Biochemist: The target is a PIN domain-containing protein from Lentisphaerota: MKLLVGTDILIDVALDRMPFSNDASLLLDKLEMRQADGFIAWHSLSNLYYICSSSVHDRKLKGYIKELLLFLSVSETTTKDAIHALDLNVGDFEDAMQISAAISCKADYMVTRNIRDFKHSPVPAYLPGEMIGIIDRNL

The starting minibinder is: MSFKNAKFEKVVEKDGDYKKEYLIVYAEDEDGEEYADKWRIVKDKSNGKYKSSPVPGAEDVPDNDNPNVDWAELFIAQREAVREYLAKQ

Co-folded model of the target and the binder:
């Protein structure tokens, strides 16, 4: 089972943002234990770095990201996937890029807090708590 | 560089109506330099076991910016130590 992890989930965990970080942290731990195959969009790393860079010095932040990449894979995307994202009927282009990344890695699901913006996604999107339930049912 | 002698401190903080549990993980390098990072711990109500994830931007731990440290190896060592600690709880 392949899961694309939303940019917001990564940030919630890294900054421990309540109430969302509880389920987000549980989800990442399950991915680290290989209970599903976790993927991220390439640009999500840039967003994570930028948001955390005011609180975490460069070397430590890069170390944190490297550790995440031991169990999260970057979805391979090219010019074709960027053009596809431009053609999606999605109001936020950053979200369209995540959808295109999910299609490229053949994700079964996406996980995000903001499922409303993904209602037209061809890859179903779930809240982290819902995704935990789906993962646990498939063990 | 390798890290050994992990020590732990359990911390509980309030965030509005939420109670947040943390584990401060202390590790030493080969030269005796101490590093500490804060890990959020959450009890999985479905099985009663704790799960954890690092909080890299925590301000209430020492900020040891040694340019020779491999921070990825430090986070890996901490995760292993945290997992072993929580397995005994």
């Amino acid at each position: 089972m392949k899961l694309l992890v939303g940019t917001d989930i990564l940030i919630d965990v890294a900054l421990d943002r309540m109430p969302f970080s509880n389920d987000a942290s549980l989800l990442l731990d399950k991915l680290e234990m290989r209970q599903a195959d976790g993927f991220i969009a390439w640009h999500s790393l840039s967003n994570l770095y930028y948001i955390c860079s005011s609180s975490v010095h460069d070397r430590k932040l890069k170390g944190y990201i490297k550790e995440l990449l031991l169990f999260l894979s970057v979805s391979e995307t090219t010019t074709k996937d960027a053009i596809h994202a431009l053609d999606l009927n999605v109001g936020d282009f950053e979200d369209a890029m995540q959808i295109s990344a999910a299609i490229s890695c053949k994700a079964d699901y996406m996980v995000t807090r903001n499922i409303r913006d993904f209602k037209h996604s061809p890859v179903p999107a779930y809240l982290p708590g819902e995704m935990i339930g789906i993962i646990d049912r498939n063990l | 560089m390798s890290f050994k002698n992990a020590k732990f401190e359990k911390v509980v903080e309030k965030d509005g109506d939420y109670k947040k549990e943390y584990l401060i993980v202390y590790a030493e390098d080969e030269d005796g330099e101490e590093y500490a990072d804060k890990w959020r711990i959450v009890k999985d109500k479905s099985n009663g076991k704790y799960k954890s994830s690092p909080v890299p931007g925590a301000e209430d731990v020492p900020d040891n910016d040694n340019p020779n440290v491999d921070w990825a190896e430090l986070f890996i060592a901490q995760r292993e130590a945290v997992r072993e600690y929580l397995a005994k709880q």

Structural biologist: Every structure and binding outcome here comes from prediction, and none from measurement.

Biochemist: What happens to predicted affinity when S52G is introduced into the binder?

Structural biologist: Predicted affinity rises sharply, and this design becomes the incumbent. Serine and glycine alike only graze the target's Asp29 from the fourth strand. Nearby, the binder's Val42, Asp44 and Ser53 gain contacts with the target's Asn22, Leu26 and Ser25, respectively. Removing the side chain may let the sheet settle against that helix.

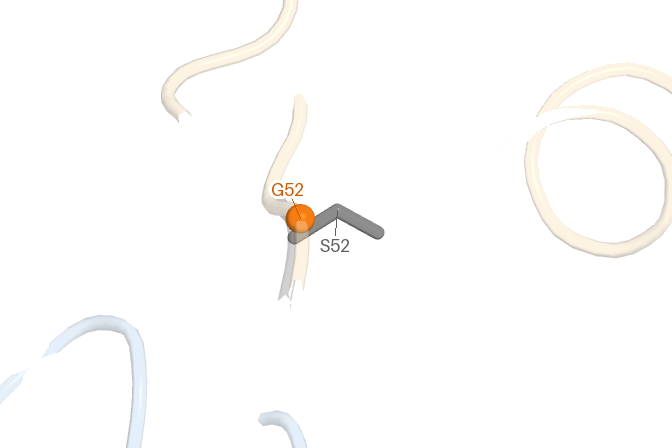
S52G, with no target residue near enough to draw; close-ups show the old side chain in gray, the new in orange and target residues in blue. Only one of the repeated predictions is pictured each time, with dashes for its possible hydrogen bonds; some don't hold up in repeat predictions, and the text doesn't count them.

Biochemist: Is P56S a gain or a loss?

Structural biologist: A large predicted loss. The binder's loop proline nestles against the target's Ala14, Val56 and Tyr64. Serine hydrogen-bonds to the Ala14 backbone but lets go of Val56 and Tyr64. This largely nonpolar patch seems to prefer a rigid hydrocarbon ring.

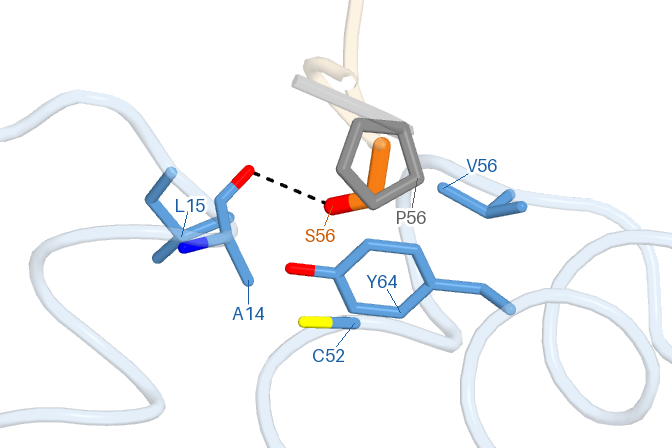
P56S with the target's Ala14, Leu15, Cys52, Val56 and Tyr64.

Biochemist: True or false: F75M would outperform the incumbent.

Structural biologist: False, it is predicted to underperform. From the binder's helix, Phe75 lies across the target's Lys60, Gly63, Tyr64 and Glu67. Methionine keeps only Tyr64 and Glu67. A flat ring probably covers the opening left by the target's glycine better than a flexible chain can.

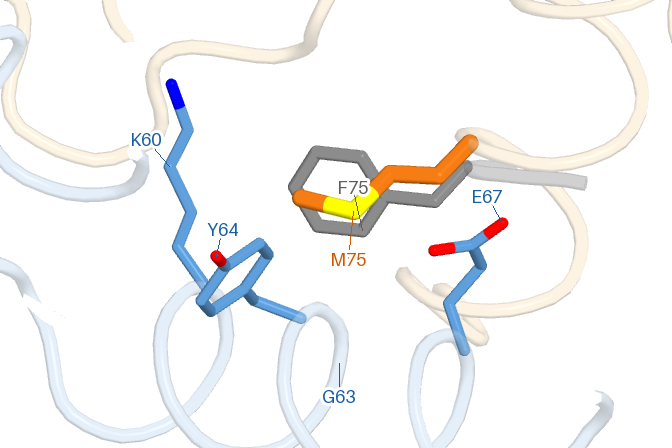
F75M with the target's Lys60, Gly63, Tyr64 and Glu67.

Biochemist: Could V42I+K51L+R79I boost binding?

Structural biologist: No, predicted binding drops steeply. In the binder's sheet, Ile42 loses valine's contact with the target's Leu26, and Leu51 cannot keep lysine's salt bridge to the target's Asp29. On the helix, Ile79 touches the target's Glu67 without arginine's salt bridge. Leaving those acids unpaired is a plausible cost, but no edit can be singled out.

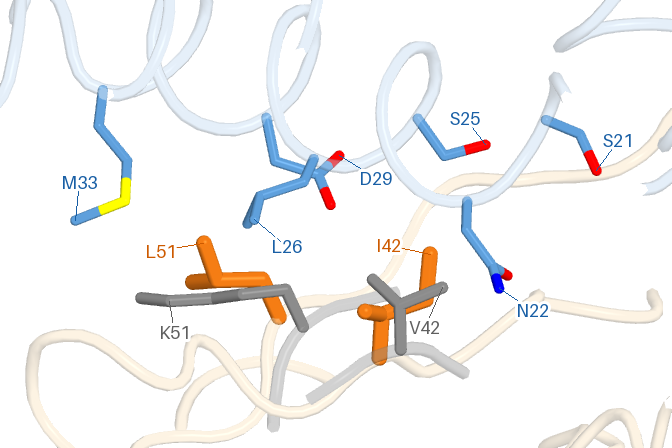
K51L and V42I with the target's Asn22, Ser25, Leu26 and Asp29.

Biochemist: What does R83L do to affinity?

Structural biologist: Modelled affinity falls a long way. The binder's Arg83 reaches from the helix to form salt bridges with the target's Asp29 and Glu32, whereas leucine finds no lasting partner. The binder's Arg79 picks up Glu32, apparently without compensating. This acidic patch seems to need a long, positive side chain.

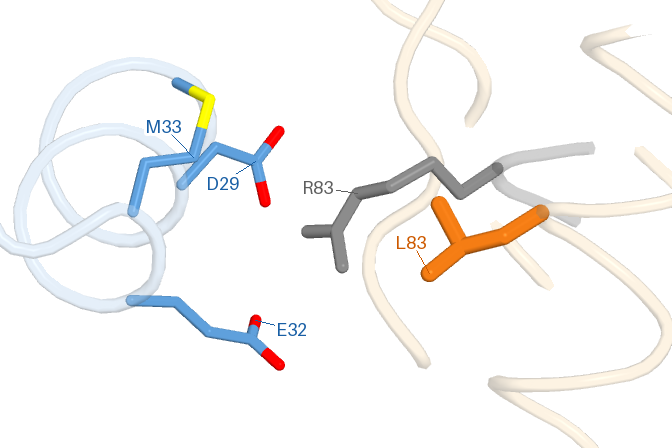
R83L with the target's Asp29, Glu32 and Met33.

Biochemist: Gain or loss for D65N?

Structural biologist: A wash in the predictions, so the incumbent stays. The binder's loop aspartate hydrogen-bonds to the target's His57 and pairs with its Arg59. Asparagine gives these up for a backbone hydrogen bond to Arg59, while the binder's Asp63 pairs with the target's Lys60 and its Asn64 bonds to His57. The loop appears able to trade one polar contact for another.

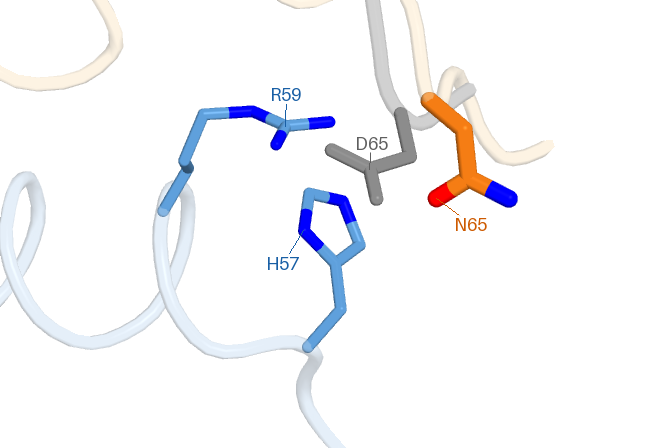
D65N with the target's His57 and Arg59.

Biochemist: True or false: V69L would beat the incumbent.

Structural biologist: True, it is predicted to bind better, and it joins S52G in the incumbent. Valine in this binder loop has no consistent target contact, and leucine merely brushes the target's Arg59. However, backbone hydrogen bonds appear from the binder's Asn66 to Arg59 and from its Gly57 to the target's Ala14. The benefit may lie in how the loop sits.

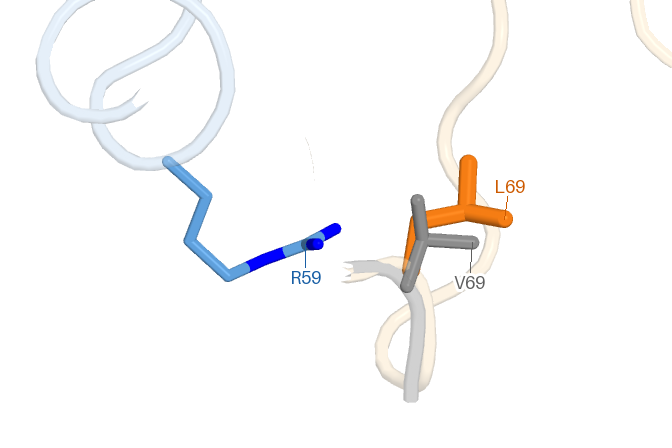
V69L with the target's Arg59.

Biochemist: Could R40M strengthen binding?

Structural biologist: No, it is expected to weaken it. From the binder's third strand, Arg40 forms a salt bridge with the target's Asp16 and a hydrogen bond with its Asn22. Methionine rests against the target's Ser21 and Ser25 instead, and the binder's Lys20 also loses contacts with Asp16. Arginine probably helps organize the polar network around that acid.

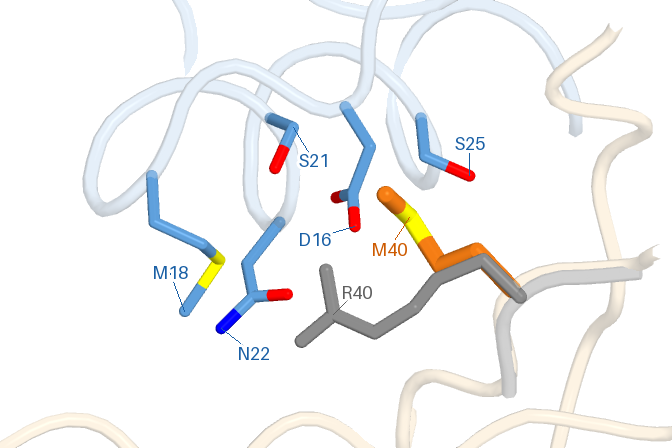
R40M with the target's Asp16, Ser21, Asn22 and Ser25.

Biochemist: How does affinity respond to G57I?

Structural biologist: Computed affinity falls sharply. The binder's Gly57 makes a backbone-to-backbone hydrogen bond with the target's Ala14. Isoleucine loses it and only skims the target's Lys60, and the bond from the binder's Asn66 to the target's Arg59 also goes. A branched side chain may prevent the loop shape that glycine allows.

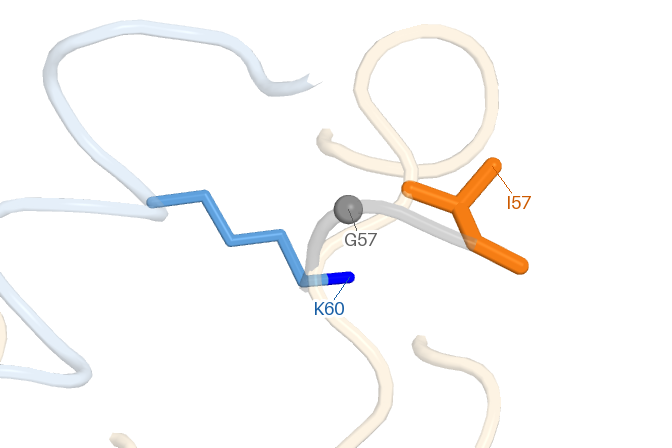
G57I with the target's Lys60, the old binder overlaid on the new pose.

Biochemist: Is D37L+G57I+A58S a gain or a loss?

Structural biologist: A predicted loss, though milder than G57I alone. On the binder's third strand, Leu37 gives up aspartate's salt bridge to the target's Lys60, while Ser58 in the loop gains a backbone hydrogen bond to that lysine. Ile57 now lies against the target's Leu15, Ser55 and Val56, but still lacks the Ala14 bond. Either companion edit could be softening the loss.

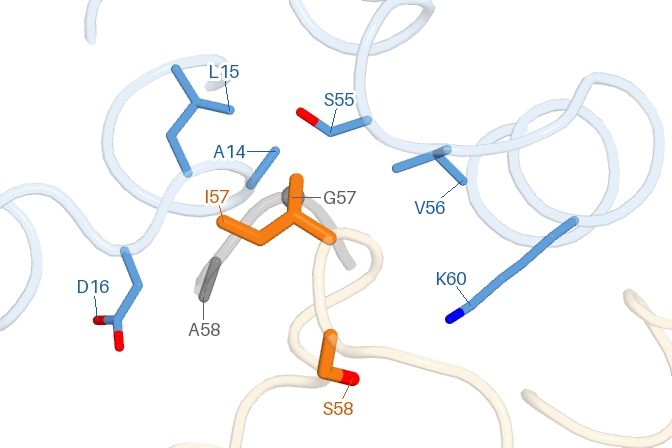
G57I and A58S with the target's Ala14, Leu15, Ser55, Val56 and Lys60.

Biochemist: True or false: I76V would outperform the incumbent.

Structural biologist: False, the two are predicted to roughly tie, and isoleucine stays. It leans from the binder's helix onto the target's Leu70, while the shorter valine hardly reaches Leu70 or Glu67. That hydrophobic contact seems to contribute little, or is offset by shifts elsewhere.

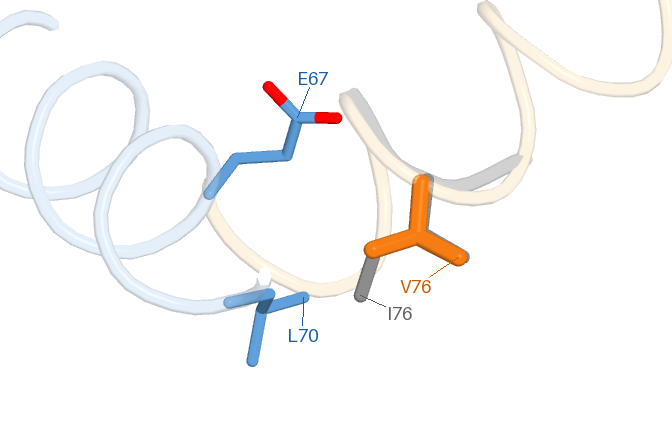
I76V with the target's Glu67 and Leu70.

Biochemist: Could K19E improve binding?

Structural biologist: No, predicted binding declines. Neither residue at this position on the binder's second strand keeps contact with the target, so the contacts don't explain it. Reversing the charge could affect the binder's own sheet or its long-range attraction to the target.

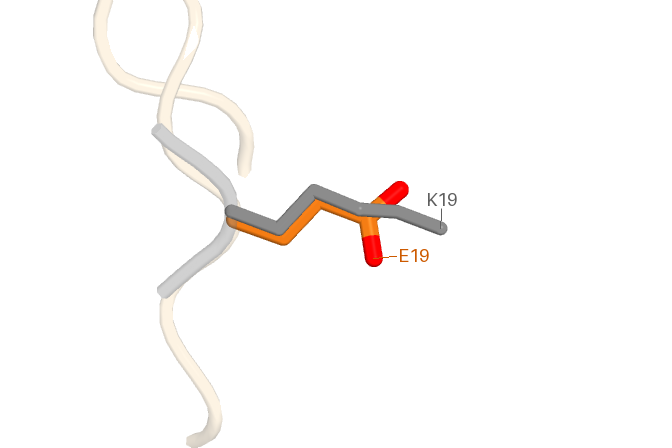
K19E, with no target residue close enough to draw.

Biochemist: What happens to affinity with P56S, now that the incumbent carries V69L?

Structural biologist: Predicted affinity again falls steeply. Serine bonds to the backbone of the target's Ala14 and this time touches its Tyr64, but its Val56 is still left behind. In both backgrounds, added hydrogen bonding seems a poor substitute for proline's fit and stiffness.

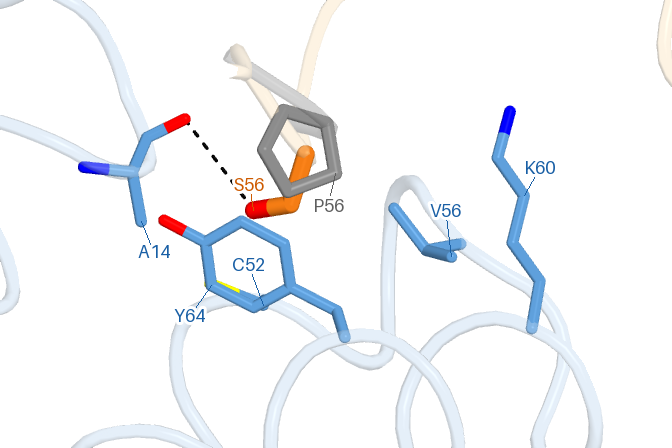
P56S with the target's Ala14, Cys52, Val56, Lys60 and Tyr64.

Biochemist: Gain or loss for Y18Q+G52N+P54I?

Structural biologist: A large loss in the model. All three sit in the binder's sheet. Gln18 keeps tyrosine's contact with the target's Met18 but loses its Pro19. Asn52 grazes the target's Asp29 as glycine does, and Ile54 takes over proline's contact with the target's Tyr64. The binder's Lys20 and Arg40 also loosen around the target's Asp16. This trial alone cannot divide the blame.

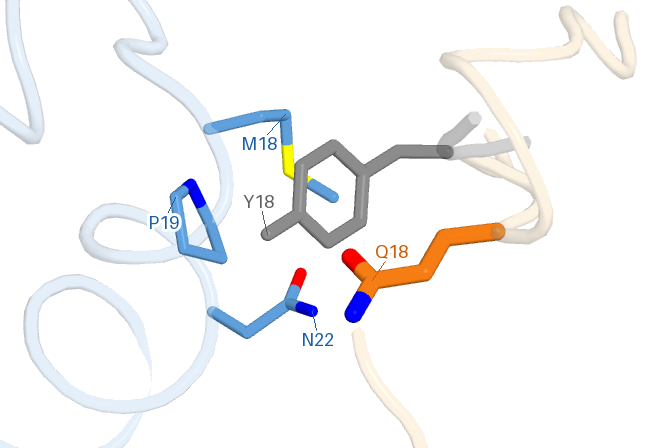
Y18Q with the target's Met18, Pro19 and Asn22.

Biochemist: True or false: V55E would do better than the incumbent.

Structural biologist: False, it is predicted to do far worse. The binder's loop valine rests against the target's Asp16. Glutamate keeps that contact but puts one negative charge beside another, so repulsion is the likely cause.

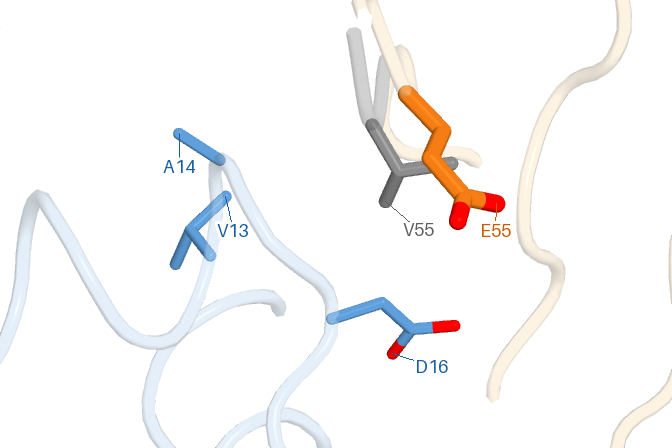
V55E with the target's Val13, Ala14 and Asp16.

Biochemist: Could Y22R+S53F+W71D boost binding?

Structural biologist: No, expected binding is much weaker. In the binder's sheet, Arg22 replaces tyrosine's hydrogen bond to the target's Asp16 with a salt bridge, and Phe53 spreads over the target's Ser25, Leu26 and Asp29, where serine had little contact. On the helix, Asp71 still meets the target's Arg59 and Lys60, bonding to the latter's backbone, but lacks tryptophan's broad surface. Crowding or the missing ring might outweigh the new contacts, though the edits can't be separated.

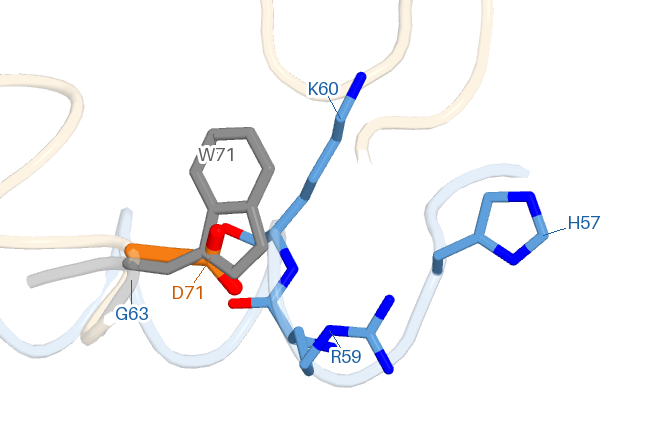
W71D with the target's His57, Arg59, Lys60 and Gly63.

Biochemist: What happens to affinity with G52N alone?

Structural biologist: Modelled affinity drops sharply, so this edit could account for the loss with Y18Q+G52N+P54I. Asparagine makes no stable target contact, and the binder's Asp44, Gly57 and Asn66 lose their bonds to the target's Lys30, Ala14 and Arg59, respectively. Since glycine is favored over both serine and asparagine, the strand probably needs its small size or backbone freedom.

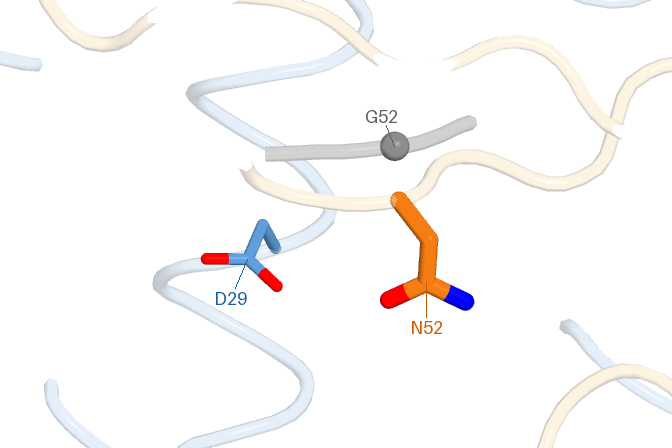
G52N with the target's Asp29.

Biochemist: Is D37L+K51S+E80K a gain or a loss?

Structural biologist: A predicted gain, and all three edits enter the incumbent. The binder's Leu37 forfeits the salt bridge to the target's Lys60. Ser51 touches the target's Leu26 as well as Asp29, where the incumbent's lysine touches only Asp29. Position 80 on the binder's helix has no steady contact as glutamate or lysine, though a positive charge may suit the target's acidic patch. No single edit can take the credit.

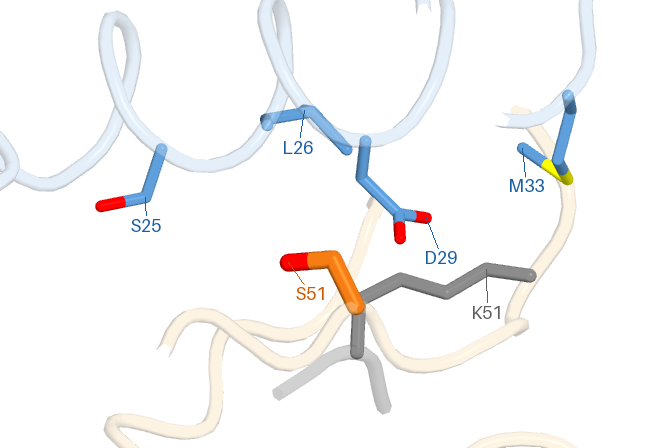
K51S with the target's Ser25, Leu26, Asp29 and Met33.

Biochemist: Which design is best overall?

Structural biologist: The one carrying D37L+K51S+S52G+V69L+E80K. It is predicted to bind far better than the start, with a confidently modelled interface: MSFKNAKFEKVVEKDGDYKKEYLIVYAEDEDGEEYALKWRIVKDKSNGKYSGSPVPGAEDVPDNDNPNLDWAELFIAQRKAVREYLAKQ

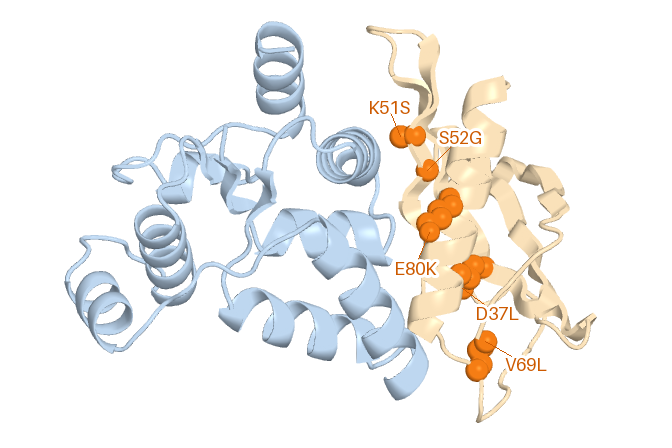
The final complex, with the target in pale blue, the binder in pale orange and side chains that differ from the start as orange spheres.

Biochemist: What does this target want from a binder?

Structural biologist: The predictions favor long, positive side chains facing its acids: the binder's Arg40, alongside Lys20, at the target's Asp16, and Arg83 at its Asp29 and Glu32. They favor rings on its nonpolar surfaces, with the binder's Pro56 against Ala14, Val56 and Tyr64, and Phe75 across Gly63 and Tyr64. The binder's Tyr18, Trp71 and Arg79 also line the interface, but change only in combinations, so their individual worth is uncertain.

Shape seems to matter too, with glycine favored at binder positions 52 and 57 and leucine at 69. Positions 65 and 76 tolerate conservative changes. The predictions argue against glutamate at binder position 55, beside the target's Asp16, or at 19. They also disfavor adding side chains at those glycines, replacing Pro56 or Phe75 with the more flexible residues tried, and swapping Arg40 or Arg83 for hydrophobic ones.